Designing a minibinder against 6-pyruvoyltetrahydropterin synthase

A phenylalanine on a target loop is the landmark of this site, forming a hydrophobic patch with a methionine from a nearby strand. The target is 6-pyruvoyltetrahydropterin synthase from Ochrophyta, and the binder is a 71-residue miniprotein. All structures and binding outcomes here are computed predictions, not measurements.

Target sequence: MKRFFQHQPSASTDVSRIRLFHTNFATFCLQLVLFVAYISPYGGANGKSFGSLPYSLGIRDSFMIAHSFAGNPDFGPAQSLHGATYTCDCSFRCKKLHAKNNWVLDIGYASAVVKEELSKYNFKNLDEMFLGTMTTTEFMSQIICEGIAKRMRSEKNFRGSLEVKLFESHCAWASYTIDI

Starting binder: GHHHSLSASYYYGNTYEEVIENLKYIKKQAKKYYKRFKKAKSKESRKENKRKYETFLAMYNSRYEVYLAYQ

Structure prediction before any mutation:
């Protein structure tokens, strides 16, 4: 029994370089931009914009899974059944605060929605839930993000964007972003 | 691996106490399903209990490594 509870990880690194060249093309492009701005009027404040969503509410929670990337040599030792603990950061962004309460979203509600979605996967074997799928951190971030978004669209409790960020470790994460 | 202070629990979304409680739960589940696997009468029951044992063991081994990194 005691020897079943031991495991050791490993790590690696890479480096790259970028070269930049100066050309007369940059000068030509600047003049073209100024010319287009002169003859093609557009409204800054009056124009339609997919601009920033300046307000944000963050919810952090966690869950534990087991999975394997069986039959795929690209995953090396991860081809065998192994466990992971994910930290999940959910960022809810909107353009305008609620008129009365000046919030993005009720924190208690947001926390409950996130916890309920993560509970679907907590202490589960993902191989059984997603047959034949490489359940990568990126894939899981999309699944969780879509699950929360589906619920919130149905309940009409939030309009804006949702980013779900899953941490494999304190150093590495993957994410998915969706409009609600 | 990385070494973390007690505050690393907030970075990972868990307090230190929650980490310990999760480890206890997972270990208890692994022991439970190992016993059921050994006692299973049918081929189907034996296979299912072994699968559940392996699942909780995998979670425990991965989380125990994180716990050791906190020491």
């Amino acid at each position: 029994m005691k020897r079943f509870f031991q495991h050791q990880p490993s790590a690696s690194t890479d480096v790259s370089r970028i070269r930049l060249f100066h050309t007369n093309f940059a000068t030509f492009c600047l003049q073209l931009v100024l010319f287009v701005a002169y003859i093609s009027p557009y409204g800054g404040a009056n124009g339609k914009s997919f601009g920033s969503l300046p307000y944000s509410l963050g919810i952090r929670d966690s869950f534990m899974i087991a999975h394997s990337f069986a039959g795929n040599p690209d995953f090396g030792p991860a081809q065998s059944l192994h466990g992971a603990t994910y930290t999940c950061d959910c960022s809810f962004r909107c353009k305008k605060l609620h008129a009365k309460n000046n919030w993005v979203l009720d924190i208690g509600y947001a926390s409950a929605v996130v916890k309920e979605e993560l509970s679907k996967y907590n202490f589960k074997n993902l191989d059984e839930m997603f047959l034949g799928t490489m359940t990568t951190t990126e894939f899981m971030s999309q699944i969780i993000c879509e699950g929360i978004a589906k619920r919130m669209r149905s309940e009409k409790n939030f309009r804006g964007s949702l980013e779900v960020k899953l941490f494999e470790s304190h150093c590495a994460w993957a994410s998915y972003t969706i409009d609600i | 691996g990385h070494h973390h202070s007690l505050s690393a629990s907030y970075y990972y979304g868990n307090t230190y106490e929650e980490v310990i409680e999760n480890l206890k739960y997972i270990k208890k589940q692994a022991k439970k399903y190992y016993k059921r696997f050994k006692k299973a009468k049918s081929k189907e029951s034996r296979k299912e209990n072994k699968r559940k044992y392996e699942t909780f063991l995998a979670m425990y081994n991965s989380r125990y490594e994180v716990y050791l990194a906190y020491q």

In the starting model, Tyr25 and Ile26 on binder helix 1 and Met59 on helix 2 gather around that phenylalanine, target Phe123. Helix 2 also crosses target His82 and Gly83, while a binder loop hydrogen-bonds to the target's strands. Each variant is built from and compared with the reference, meaning the best design so far.

1. G13D, in the binder loop, leaves predicted affinity about level. Gly13 only grazes target Arg60, whereas the aspartate rests against target Thr87 and hydrogen-bonds to it. The binder also shifts its position, and the new bond brings no net benefit, perhaps because it costs the carboxylate some of its contact with water. The starting design remains the reference.

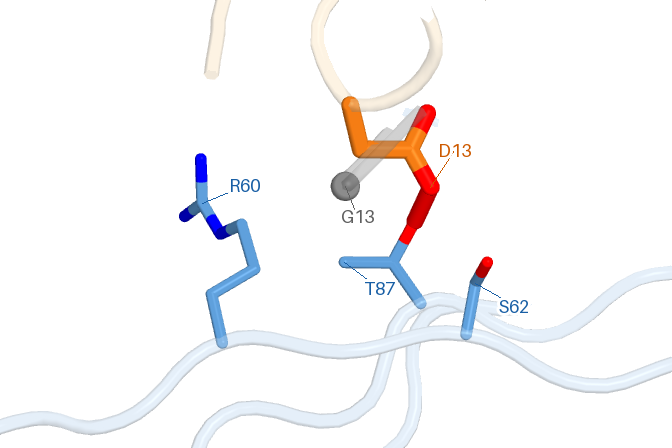
G13D beside target Arg60, Ser62 and Thr87, with the old residue in gray, the new one in orange and target residues in blue. In every panel, a dashed line is a polar contact in that particular model; only those that persist from model to model count as bonds in the text.

2. With T55S/S62A, both on helix 2, predicted affinity rises. Binder Ser55 keeps the threonine's hydrogen bond to target Asn125 but gives up its packing there. Binder Ala62 lies against target Gly83 and Ala84, where the serine met only Gly83. Elsewhere, binder Met59 loses contact with target Met64, and binder Glu48 approaches the like-charged target Glu128. A methyl group plausibly suits the Gly83 and Ala84 surface better than a hydroxyl does, though this variant cannot separate the mutations. Both carry forward in the new reference.

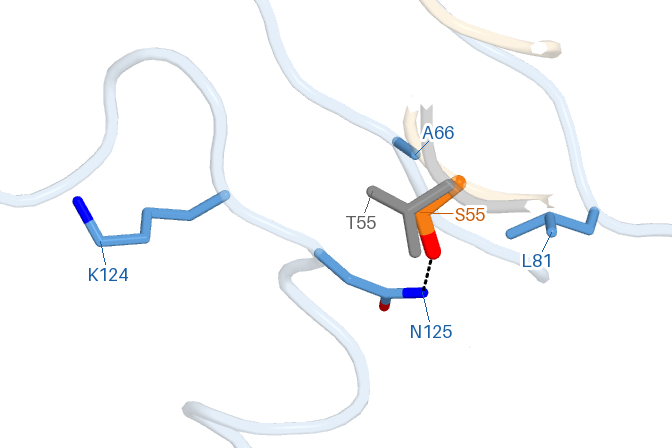
T55S with target Ala66, Leu81, Lys124 and Asn125.

3. A62S restores the binder's serine, and predicted affinity falls sharply. Where Ala62 sat against target Gly83 and Ala84, there is now no reliable placement of the binder. This isolates the alanine as important, at least with Ser55 present. One likely explanation is that a hydroxyl is costly to bury in so close a fit without a hydrogen-bond partner. Ala62 stays.

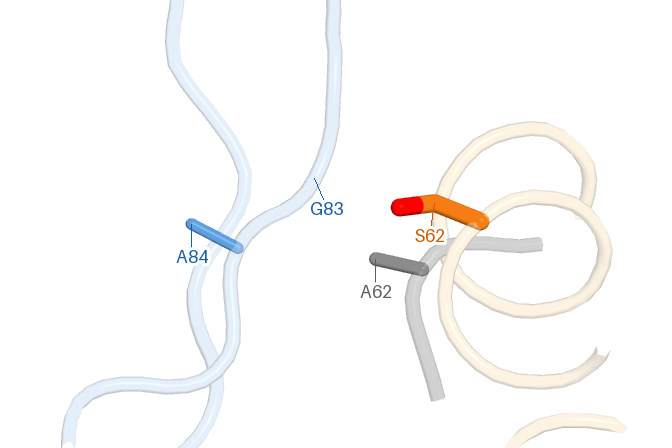
A62S, laid onto the earlier design's pose, with target Gly83 and Ala84.

4. Predicted affinity falls with the loop mutations Y12S/G13E. In the reference, Tyr12 brushes target Asp61, Ser62 and Thr87, but the serine replacing it finds no lasting partner, and Glu13 only skims target Arg60 and Thr87. The backbone hydrogen bond from binder Tyr10 to target Arg60 disappears, as does the packing of binder Ala62 and Val66 against target Ala84 and Thr85, respectively. The loop may help seat helix 2, although either mutation could be responsible. Neither is kept.

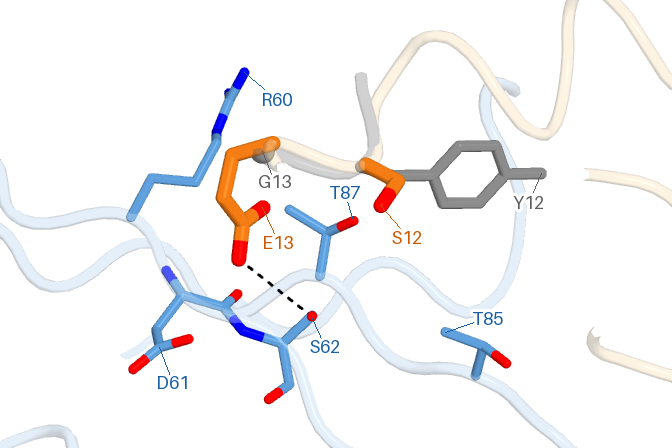
Y12S/G13E with target Arg60, Asp61, Ser62, Thr85 and Thr87.

5. A58E, on helix 2, brings a steep fall in predicted affinity. Ala58 fits against target His82, and with glutamate there the binder has no dependable docked position. The probable cause is that a long, charged side chain cannot be accommodated where the helix runs so close to the target. The reference keeps its alanine.

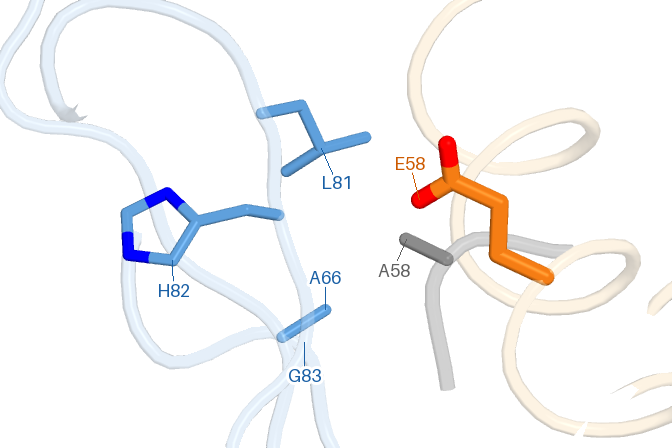
A58E with target Ala66, Leu81, His82 and Gly83.

6. When helix 1 takes Y25R, predicted affinity falls. The arginine still leans on target Phe123, as the tyrosine did, and binder Lys52 even gains a salt bridge to target Glu128. The contacts alone therefore do not explain the loss, though an aromatic ring may be a better partner for phenylalanine than a flexible, charged chain. Tyr25 is retained.

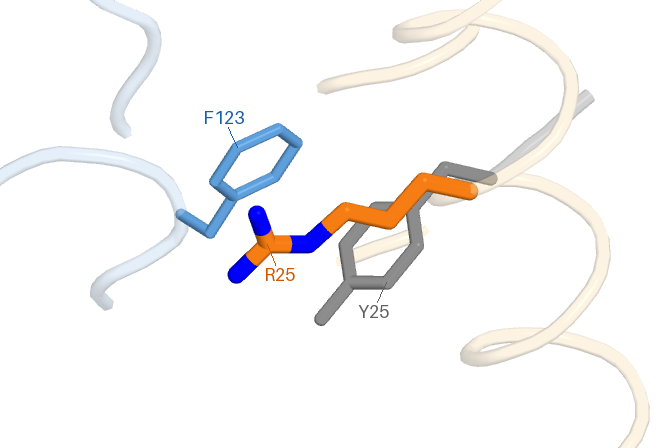
Y25R next to target Phe123.

7. R63E reverses a charge on helix 2, and predicted affinity rises. Arg63 lay against target Met64 and Thr85, while Glu63 keeps the Met64 contact and hydrogen-bonds to Thr85. The backbone of binder Gly13 also gains a hydrogen bond to target Thr87, and binder Glu48 is no longer close to target Glu128. A carboxylate is a good acceptor for a threonine hydroxyl, so the gain may come from that pairing together with the adjustments elsewhere. This variant becomes the reference.

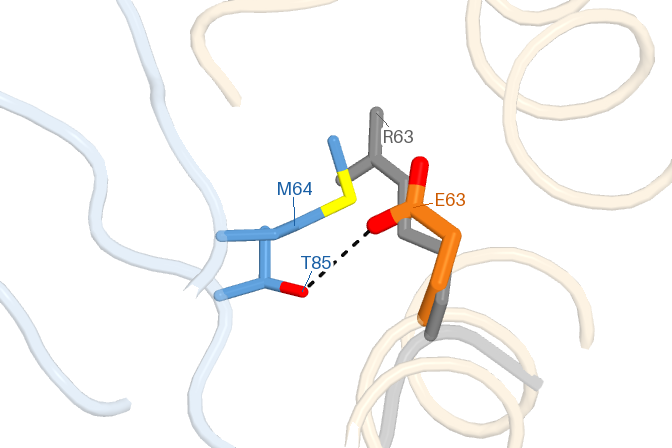
R63E with target Met64 and Thr85, the old binder laid onto the new pose.

8. S9A/A40S makes no appreciable difference to predicted affinity. Both positions lie in binder loops, and neither holds a contact with the target before or after. Removing or adding a hydroxyl there apparently has little bearing on the interface, and the pair is not carried forward.

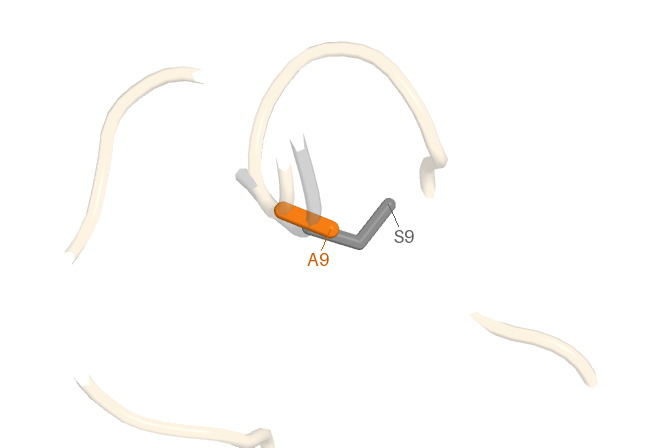
S9A, with no target residue near enough to be drawn.

9. Predicted affinity holds steady with L57K on helix 2. Neither leucine nor lysine engages the target consistently. Compare the neighbouring binder position 58, which faces target His82: whether a helix tolerates a long, charged residue seems to depend on where that side chain points. The reference is unchanged.

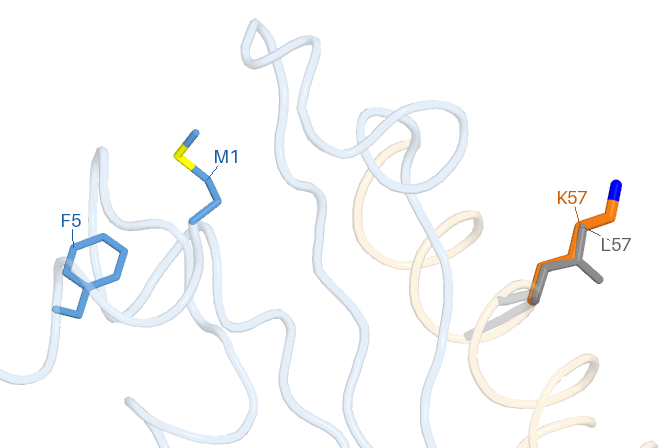
L57K with target Met1 and Phe5.

10. F56D/E63K, both on helix 2, makes predicted affinity fall a long way. Phe56 packed against target Phe123, a contact the aspartate does not keep. Lys63 still reaches target Met64 but lacks the hydrogen bond to Thr85. Binder Gly13 loses its bond to target Thr87, while binder Ile26 picks up contact with Met64. Both the lost aromatic packing and the lost hydrogen bonds could contribute, in shares this variant cannot reveal. Both mutations are discarded.

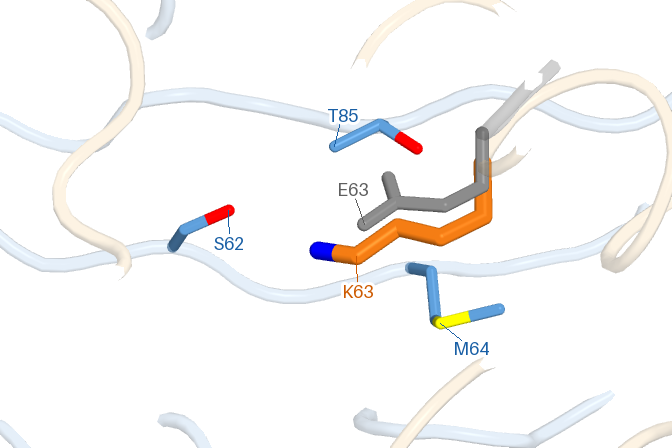
E63K with target Ser62, Met64 and Thr85.

11. F56Y gives much the same predicted affinity as the reference. The tyrosine makes only glancing contact with target Phe123, where phenylalanine packed more fully. Close packing from binder position 56 thus appears dispensable, at least while the residue remains aromatic. Phe56 stays in place.

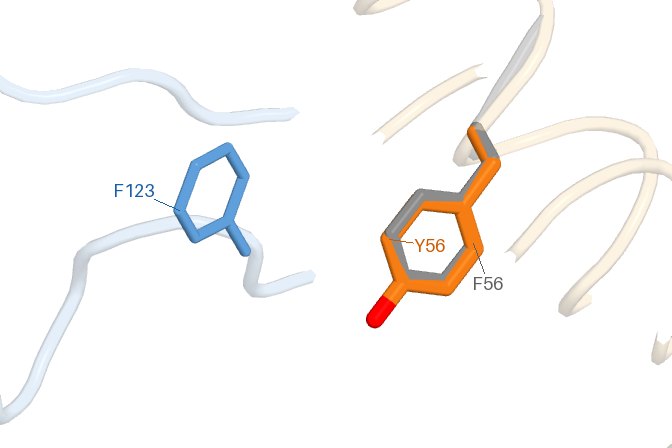
F56Y next to target Phe123.

12. After N14Y in the binder loop, predicted affinity is essentially unchanged. The asparagine's hydrogen bond to target Ser62 gives way to a ring lying across target Ser62, Met64 and Thr85. Binder Gly13 switches its backbone hydrogen bond from target Thr87 to target Ser62. Binder Asn22 and Ile26 gain contact with target Phe123 and Met64, respectively, while binder Met59 loses target Lys124. The gains and losses seem to cancel, and Asn14 remains.

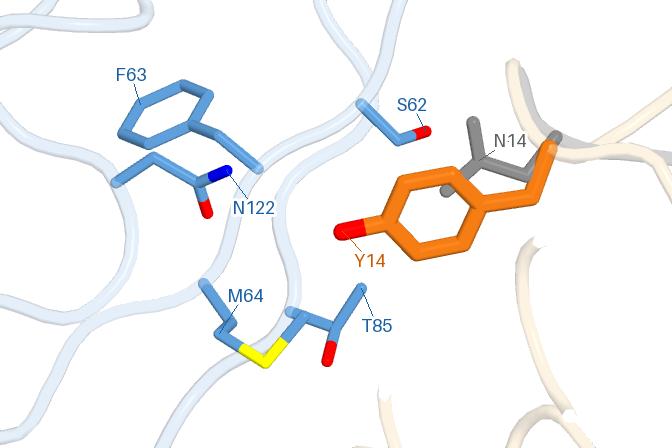
N14Y with target Ser62, Phe63, Met64, Thr85 and Asn122.

13. Y11T/N22F alters the loop and helix 1, and predicted affinity falls heavily. Tyr11 rested on target His170, which the threonine scarcely reaches. Asn22 touched target Met64, whereas Phe22 spreads over Met64, Ile65, Gly83 and Phe123, with the binder docked differently. The bulky ring may displace the binder, or the loop may have lost an anchor. Broader hydrophobic contact is no guarantee of improvement, and neither mutation is adopted.

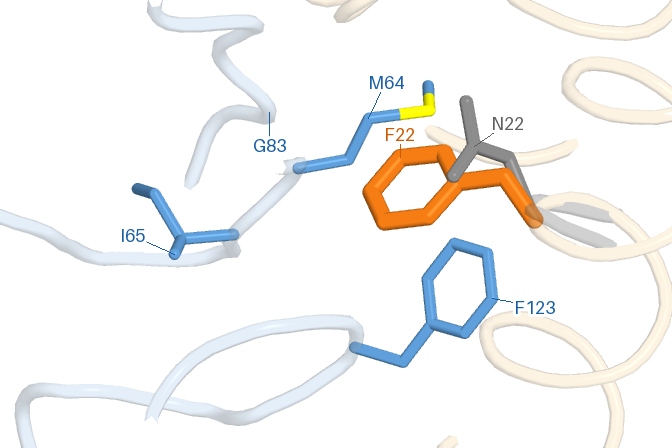
N22F with target Met64, Ile65, Gly83 and Phe123, the old binder laid onto the new pose.

14. I26L/A69E, one mutation on each helix, leaves predicted affinity about where it was. Leucine takes over the isoleucine's contact with target Phe123, as might be expected of a similar hydrophobic side chain. Glu69 just reaches target His170, where the alanine had no regular partner, and binder Met59 loses its contact with target Lys124. The reference stands.

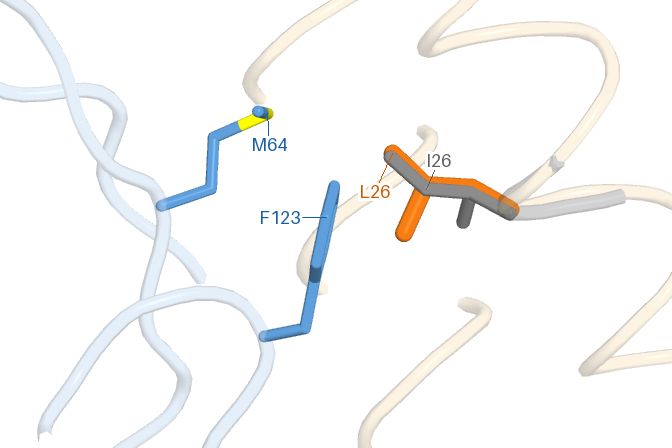
I26L with target Met64 and Phe123.

15. Predicted affinity hardly moves with E65S on helix 2. Glu65 has only a marginal contact with target Gln8, and the shorter serine lets it go. That contact probably contributes little, and the mutation is not taken up.

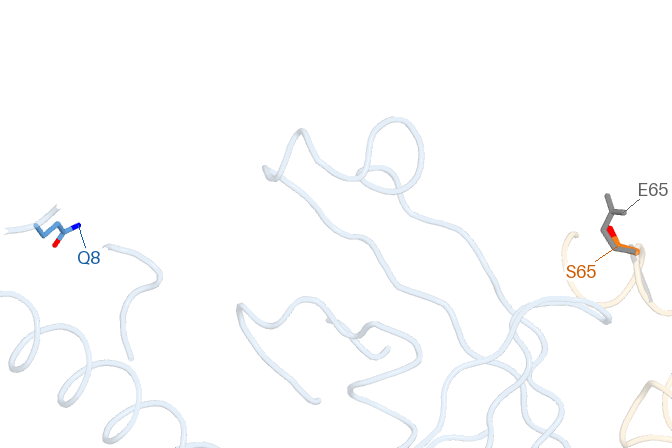
E65S near target Gln8.

16. With E63F, predicted affinity falls. The binder's new phenylalanine covers target Met64 and Thr85, but its ring cannot replace the glutamate's hydrogen bond, and binder Gly13 loses its backbone bond to target Thr87. Arginine, lysine and phenylalanine at this position all reach Met64 without bonding to Thr85, which suggests that packing alone is not what sets glutamate apart. Glu63 is kept.

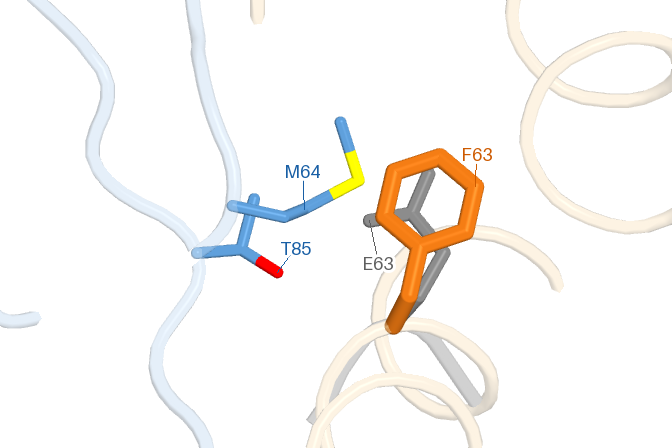
E63F with target Met64 and Thr85.

The best design overall is variant 7, which carries T55S/S62A/R63E. Its predicted affinity is far above that of the starting binder, and its interface is modelled with confidence.

Final binder: GHHHSLSASYYYGNTYEEVIENLKYIKKQAKKYYKRFKKAKSKESRKENKRKYESFLAMYNAEYEVYLAYQ

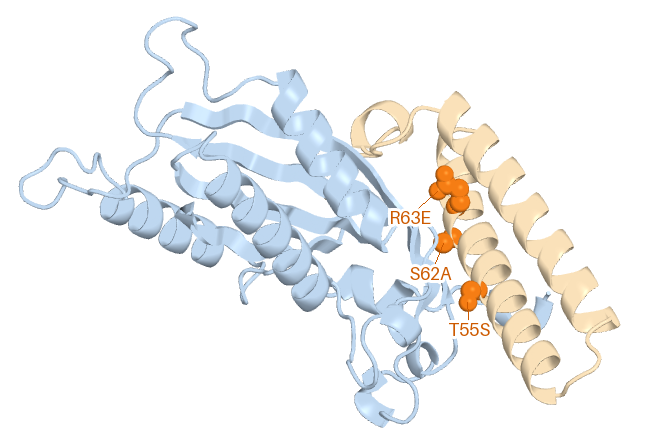
The final complex, with the target in pale blue, the binder in pale orange and the side chains changed by T55S/S62A/R63E as orange spheres.

For this target, the predictions favor small side chains where binder helix 2 crosses target His82, Gly83 and Ala84, with alanine at both 58 and 62. At binder position 63 they favor glutamate, which can lie along target Met64 while hydrogen-bonding to Thr85. Around target Phe123 they favor aromatic and aliphatic residues, supplied by binder Tyr25, Ile26, Phe56 and Met59, with leucine tolerated at 26 and tyrosine at 56.

The rest of the modelled interface is largely polar. Binder Arg51 forms a salt bridge with target Glu128, and binder Ser55 hydrogen-bonds to target Asn125. In the binder loop, the backbones of Tyr10 and Gly13 bond to target Arg60 and Thr87, Tyr11 rests on target His170, and position 14 meets target Ser62 about equally well as asparagine or tyrosine. The substitutions tried at binder positions 9, 40, 57, 65 and 69 matter little.

The predictions argue against giving the binder glutamate at 58, serine at 62, arginine at 25, or arginine or phenylalanine at 63. They also disfavor Y12S/G13E, F56D/E63K and Y11T/N22F as pairs, each of which removes an aromatic residue from the interface alongside a second change.